Biochemist: The target is a eukaryotic pyridoxal kinase, the enzyme that phosphorylates vitamin B6. What is the site like, and how does our 86-residue minibinder sit on it?

Target sequence: MANEECRVLSIQSTVVFGYVGNKSASFPLQVLGFDVSTINSVQFSNHTGYGKFKGQVLNDDDVECLYEGLKENNIHNFTHLLTGYIGSKSFLQKVGDIIKDMKITNPTLTYVCDPVMGDNGKMYVPKELLPVYKETILPLADIITPNQYEADCLPVVMKQTVHQCHNGTA

Starting binder: MLVITKEEVREELGDDGPPYVIAILALLPQESARGDLSDAELKEALKRFLKAMAEAMGDPDFDDDAAEEEAERWLRLFQRAKERSQ

Backbone model:
């Protein structure tokens, strides 16, 4: 029996020491009542800001294989998808395929995309990711969380009203 | 599509790591934007979350007034993003 409001798949980095990506997100999501499933796009000893790190990077075949396993057992019906750092074009393209399939399974899927590409005028992912985000990934996203550099790179029109209080009542 | 920038998160919530705060904040505004939660219901959910996190992080004295104030800061982020998307 699926809980349509509480099942999240999170495709993000993880670290052995510290808190980034899936390691940072899992506990808060569990507190909110989500059943959290993780695919660790990378597993590093620590975040890259230390200057030295070691670890493993999942490739597109790996993420496809994991998703196929979920499908074969009919446990791929999620209510939410989160994505964060992704370091290669082929992986991001495969994630695009997975999002489309997840939306077929659950048309009300909520996709939150952190389009990690760079900061402060520097891109630290292959530039080939930019057109995949623009053309494939962002059109599928419900919420995006860029920094200012990433927002400037993306063709997202951001509009802002002068109203300070908005009480959304459906 | 809602857009919530990392800079806005830092302005409202401080320099704490966006890796999990942004994901959670983004999920909560999406639920409210779909009409599932009123602003009052969202604030109460945020308060429960913040108090549970404070307890888990070893600050069991994070009281209801602190939770209310922090939840209102989170709610402002949602409201700004929702107004931006209209």

Structural biologist: The binder's N-terminal stretch runs alongside target residues 142 to 148, making backbone hydrogen bonds. Its second and third helices cover a largely hydrophobic surface that includes target P28, L32, F34 and V112. All structures here are computed, and every outcome comes from a model's rating of the interface, untested by experiment.

Biochemist: The first candidate is P29L, in the binder's second helix. The proline has no stable contact with the target. What happens?

Structural biologist: The mutation is predicted to strengthen binding, and becomes the running best. Leucine lies against target T110 and I143, and the pose shifts, bringing binder I22 to target L82 and binder L25 to target I143. Leucine probably offers both more nonpolar surface and a more regular helix.

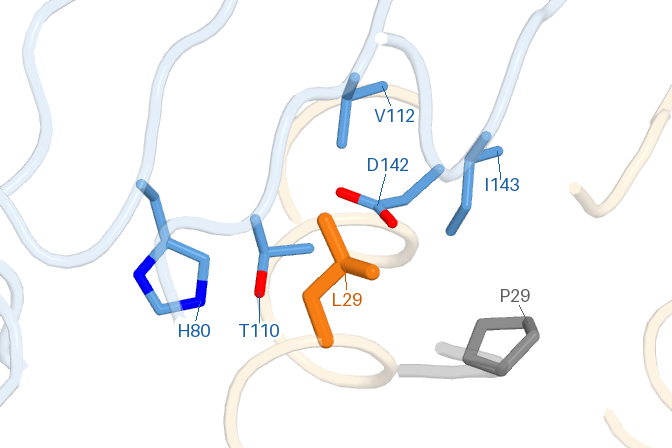
P29L near target T110 and I143, with the old binder laid onto the new pose, the old side chain gray, the new one orange and target residues blue. These views use one predicted model apiece and draw its polar contacts as dashes; the text counts only contacts that most of the models share.

Biochemist: What about E7R, in the first helix? The glutamate touches target N147 and Q148 and hydrogen bonds to the Q148 backbone, but lies near the like charge of target D119.

Structural biologist: It is expected to reduce affinity, so glutamate stays. Arginine finds no lasting partner, despite the nearby aspartate. This spot may suit an acid better than a long, positive side chain.

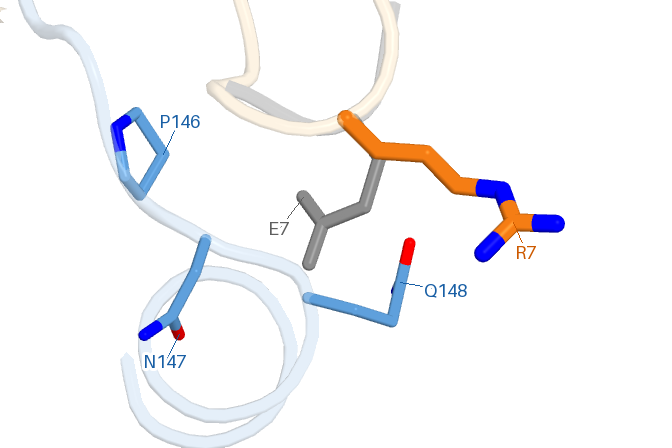
E7R beside target P146, N147 and Q148.

Biochemist: Now V3P, T5E, K6E and F49L together. Binder V3 rests on target I144, P146, V156 and M158, while T5 grazes target P146. Binder K6 forms a salt bridge with target D114 and hydrogen bonds to the backbone of T145 and P146. Binder F49 covers target P28, V31 and L32.

Structural biologist: This candidate is far inferior by the score and is dropped. The model cannot place it reliably, so there are no new contacts to read. Putting an acid opposite target D114 is a plausible cause, as is constraining the extended backbone with proline, but the four effects cannot be separated.

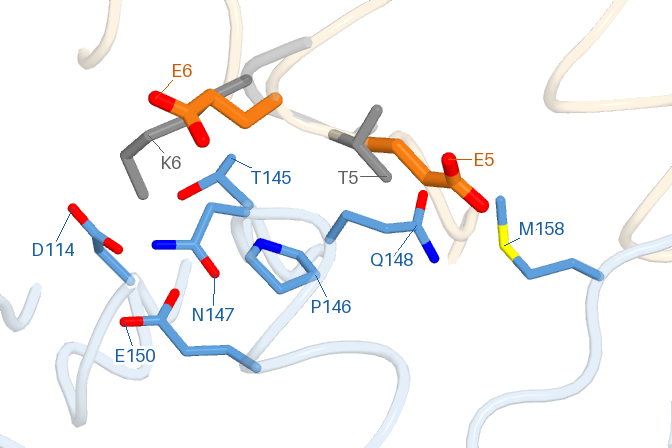
K6E and T5E near target D114, P146 and N147, with the variant laid onto the earlier design's pose.

Biochemist: And L2Y? That binder leucine leans on target I143, and its backbone pairs with target D142 and I144.

Structural biologist: Predicted binding is essentially unchanged, and we keep leucine. Tyrosine makes the same contacts, while a shift in pose trades some second-helix contacts for others. The backbone pairing probably matters more here than side-chain size.

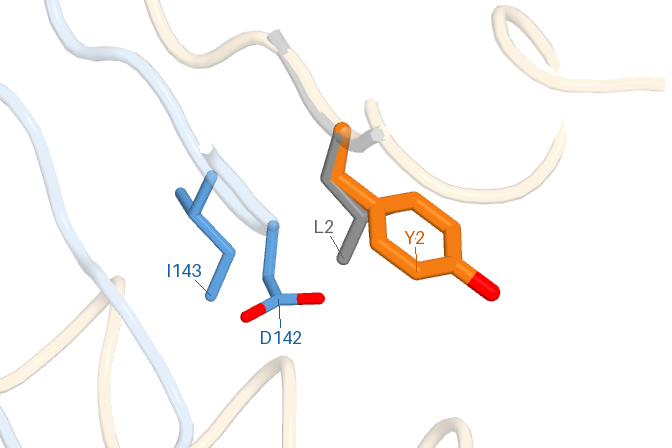
L2Y next to target D142 and I143.

Biochemist: Suppose E7R is paired with F49Y. Binder E7 again starts against target N147 and Q148, and F49 against target P28, V31 and L32.

Structural biologist: The pair is predicted to weaken binding and is set aside. Arginine only brushes target Q148, tyrosine retains just target L32, and binder M53 loses target F27. A hydroxyl may fit this greasy patch poorly, but E7R is unfavorable alone, so the tyrosine's share is uncertain.

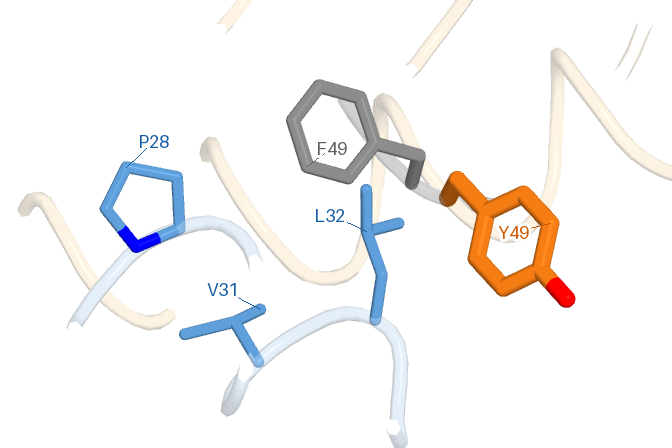
F49Y with target P28, V31 and L32.

Biochemist: Back in the second helix, we have A26M with Q30T. The alanine touches target F34, and the glutamine lies against target C6 and H80.

Structural biologist: Together they are expected to enhance affinity, giving a new running best. Methionine reaches target V8, L29, F34, H80 and V112, and threonine hydrogen bonds to target H80. I infer that the flexible methionine fills space alanine left empty, though either mutation could supply the gain.

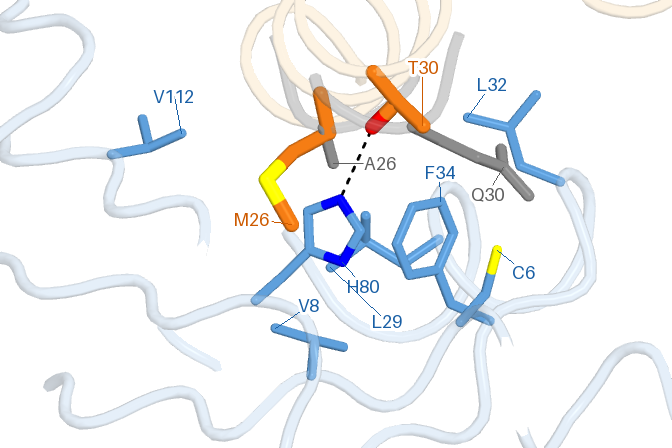
A26M and Q30T among target V8, F34, H80 and V112.

Biochemist: How do Y20D and A23S fare? Binder Y20, in the loop before that helix, sits on target P28, and binder A23 on target P28 and L29.

Structural biologist: They are inferior by the score, and neither is kept. Aspartate touches target A25 and P28, while serine preserves alanine's contacts and adds a hydrogen bond to the target L29 backbone. The contacts don't explain the decline. Perhaps polar groups give up too much hydration against this nonpolar surface.

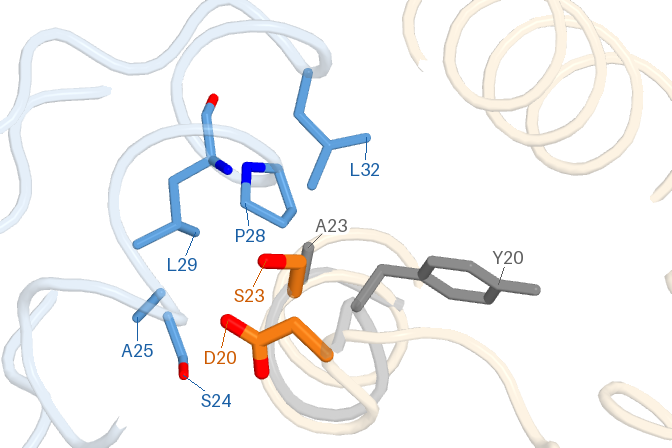
A23S and Y20D by target A25, P28 and L29.

Biochemist: Take I4M, R10W, T30L and E83R. Binder I4 touches target I143 and pairs with the target I144 backbone, T30 hydrogen bonds to target H80, and R10 and E83 have no regular partners.

Structural biologist: Expected affinity falls sharply, so the running best stands. The pose moves, methionine keeps the backbone bond but loses target I143, and the other three make no persistent contact. Losing the target H80 hydrogen bond and the isoleucine's fit could both contribute, though neither is isolated.

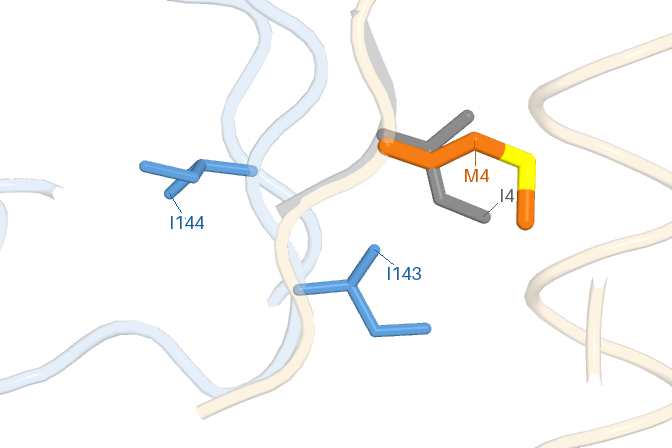
I4M alongside target I143 and I144.

Biochemist: What does L29P do? It restores the binder's original proline where leucine now meets target T110 and I143.

Structural biologist: The reversal is predicted to weaken binding, so leucine remains. Proline holds only target I143, and in the shifted pose binder I4 and L25 both lose that residue. This agrees with the first candidate and suggests leucine helps seat its neighbors.

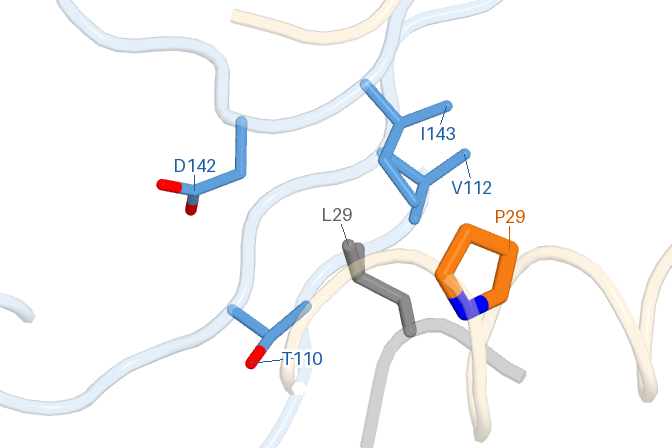
L29P facing target T110 and I143.

Biochemist: Then L27F, in the same helix, where the binder's leucine currently touches target L32.

Structural biologist: Phenylalanine is superior by the score and joins the running best. It spans target L32 and F34, and binder I22 gains target V112 and T145, although a few contacts near target L138 and I143 lapse. The broader ring probably covers this hydrophobic patch more fully.

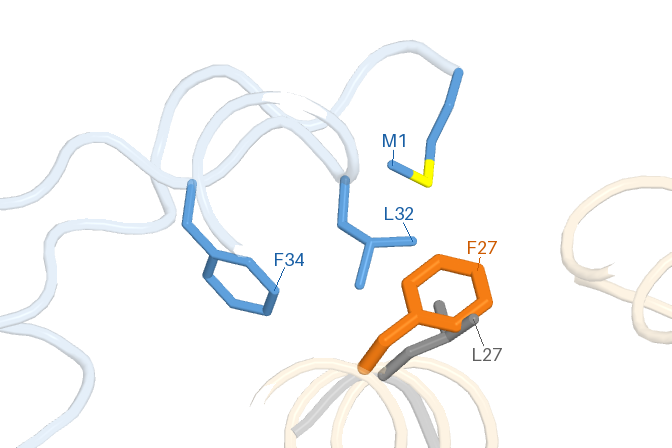
L27F against target L32 and F34.

Biochemist: Consider L2I, I22P, A33R and R73A. Binder L2 still has its backbone pairing and touches target I143, while I22 meets target L82, V112 and T145. Neither A33 nor R73 consistently reaches the target.

Structural biologist: The set is expected to enhance affinity, and all four carry forward. Arginine 33 forms a salt bridge with target D142 and a hydrogen bond to target T110. Isoleucine 2 preserves leucine's contacts, proline 22 keeps only target L82, and alanine 73 makes none. The salt bridge is an attractive explanation, and proline may suit the start of the helix, but no mutation earns individual credit.

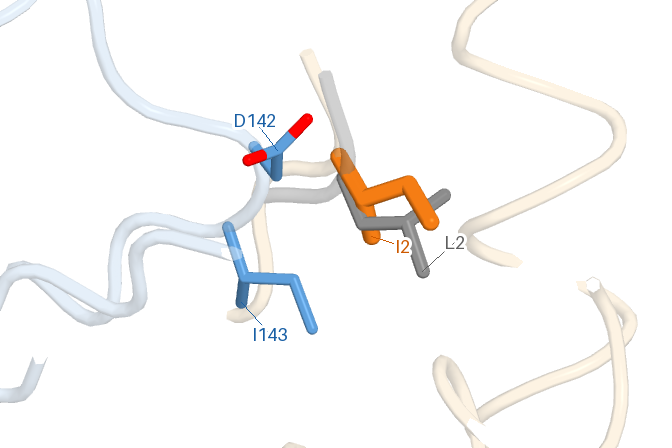
L2I beside target D142 and I143.

Biochemist: Does K82M matter? That lysine, in the binder's fourth helix, has no stable target contact.

Structural biologist: The candidate is level by the score and is not adopted. Methionine doesn't engage the target either, which is probably why removing the charge matters little.

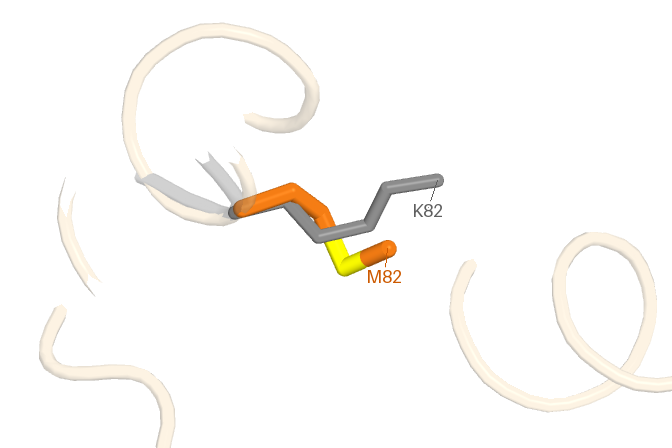
K82M, with no target residue close enough to draw.

Biochemist: Next are E7R, M26Y, F27I and F49Y. Binder E7 contacts target N147 and Q148, and M26 sits among target V8, F34, H80, L82 and V112. Binder F27 spans target L32 and F34, and F49 covers target P28, V31 and L32.

Structural biologist: This combination is predicted to weaken binding greatly and is discarded. Tyrosine 26 makes extensive contacts, including hydrogen bonds to the backbone of target L81 and L82. However, arginine 7 only skims target Q148, positions 27 and 49 retain just target L32, and binder M53 and A56 lose target F27. Those losses may outweigh the new bonds, and tyrosine 26 cannot be judged separately.

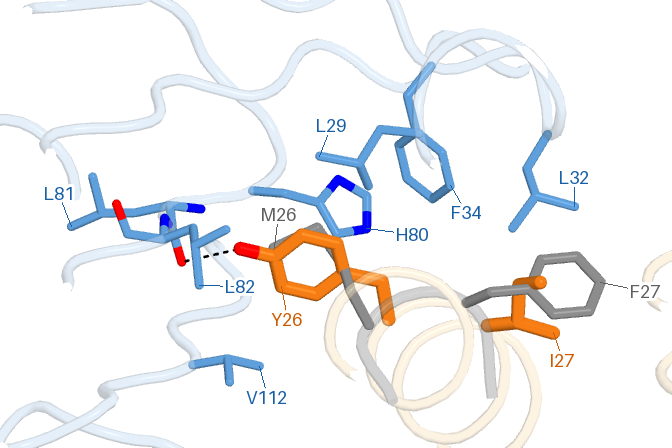
M26Y and F27I amid target L32, F34, H80, L81 and L82.

Biochemist: What about E83R alone? The glutamate is in the binder's fourth helix, with no lasting target partner.

Structural biologist: Expected affinity hardly moves, and glutamate stays. Arginine also lacks a partner, suggesting it was a bystander in the earlier candidate containing T30L.

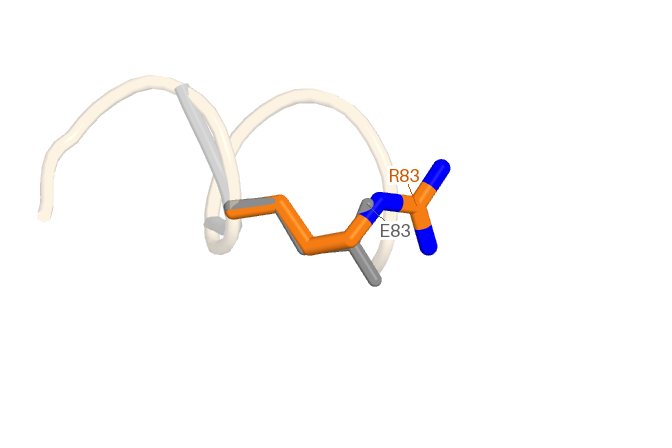
E83R, with no target residue within drawing range.

Biochemist: And E11R, at a first-helix position that doesn't consistently touch the target?

Structural biologist: It is predicted to leave binding about the same, so it isn't retained. Binder V3 picks up target V157, but the arginine itself engages nothing. Charge seems unimportant here.

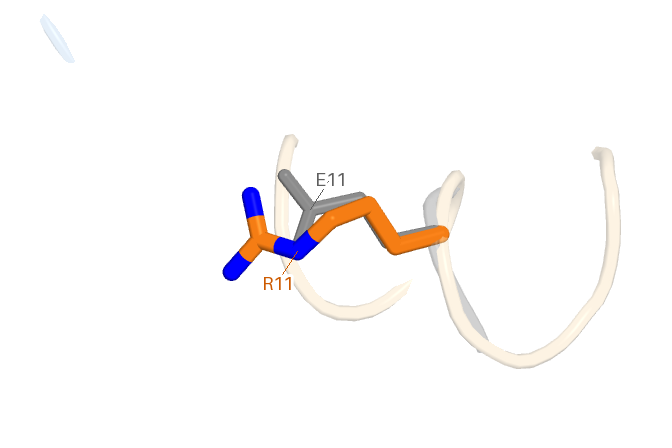
E11R, with no target residue near enough to show.

Biochemist: How about E7D? It shortens the binder acid that touches target N147 and Q148 and bonds to the Q148 backbone.

Structural biologist: The two are comparable by the score, and glutamate is kept. Aspartate only grazes target Q148, so losing those contacts is unlikely to explain the arginine result by itself. Arginine's charge or bulk is the likelier problem.

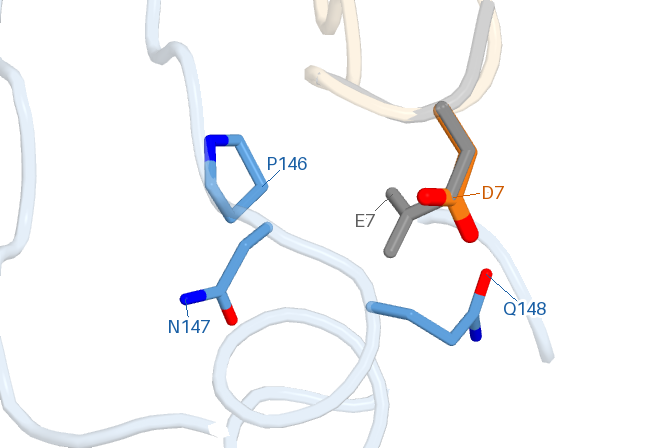
E7D near target N147 and Q148.

Biochemist: And A52R, in the binder's third helix, where alanine makes slight contact with target V31?

Structural biologist: No appreciable change in affinity is expected, and alanine stays. Arginine lies across target F27 and V31, but the added contact may be offset by placing a charge beside nonpolar residues.

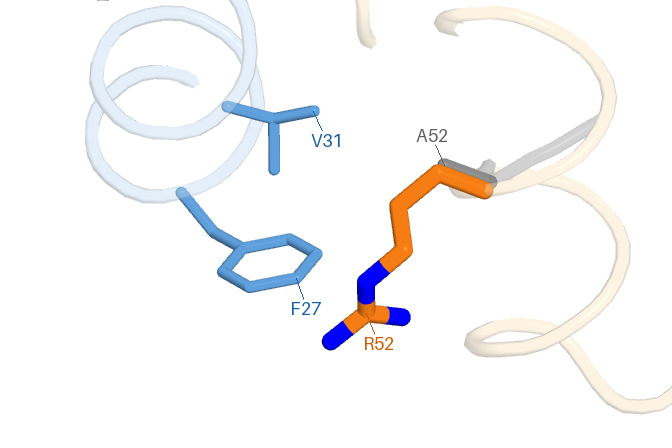
A52R over target F27 and V31.

Biochemist: Which design comes out best overall?

Structural biologist: The one carrying L2I, I22P, A26M, L27F, P29L, Q30T, A33R and R73A. It is far superior to the start by the score, and its interface is modelled with confidence.

Final binder: MIVITKEEVREELGDDGPPYVPAILMFLLTESRRGDLSDAELKEALKRFLKAMAEAMGDPDFDDDAAEEEAEAWLRLFQRAKERSQ

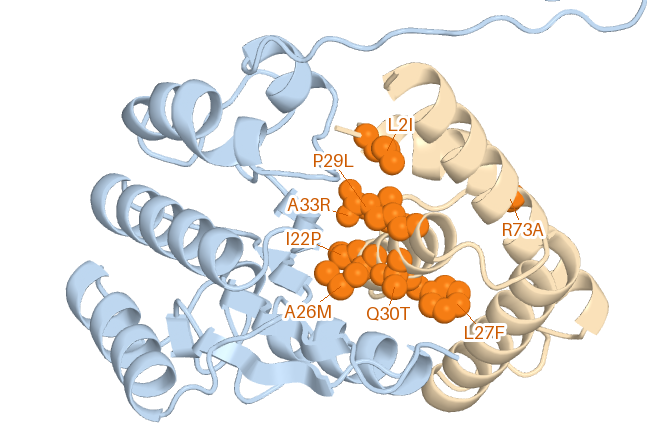
The whole final complex, with the target pale blue, the binder pale orange and side chains that differ from the start as orange spheres.

Biochemist: So what does this target want from a binder?

Structural biologist: The predictions favor an extended N-terminus, with binder positions 2 and 4 paired to the backbone of target D142 and I144, valine at 3, lysine at 6 facing target D114, and an acid at 7. They also favor a hydrophobic second helix. The clearest single-mutation support is for leucine at binder position 29, against target T110 and I143, and phenylalanine at 27, against target L32 and F34.

With less individual evidence, they favor methionine at binder position 26, threonine at 30 bonding to target H80, arginine at 33 pairing with target D142, and phenylalanine at 49 over target P28, V31 and L32. Positions 11, 82 and 83 appear tolerant. Avoid arginine at 7 and proline at 29, and be wary of an acid at 6 or more polar side chains at 20, 23 and 49, though those appear only in combinations.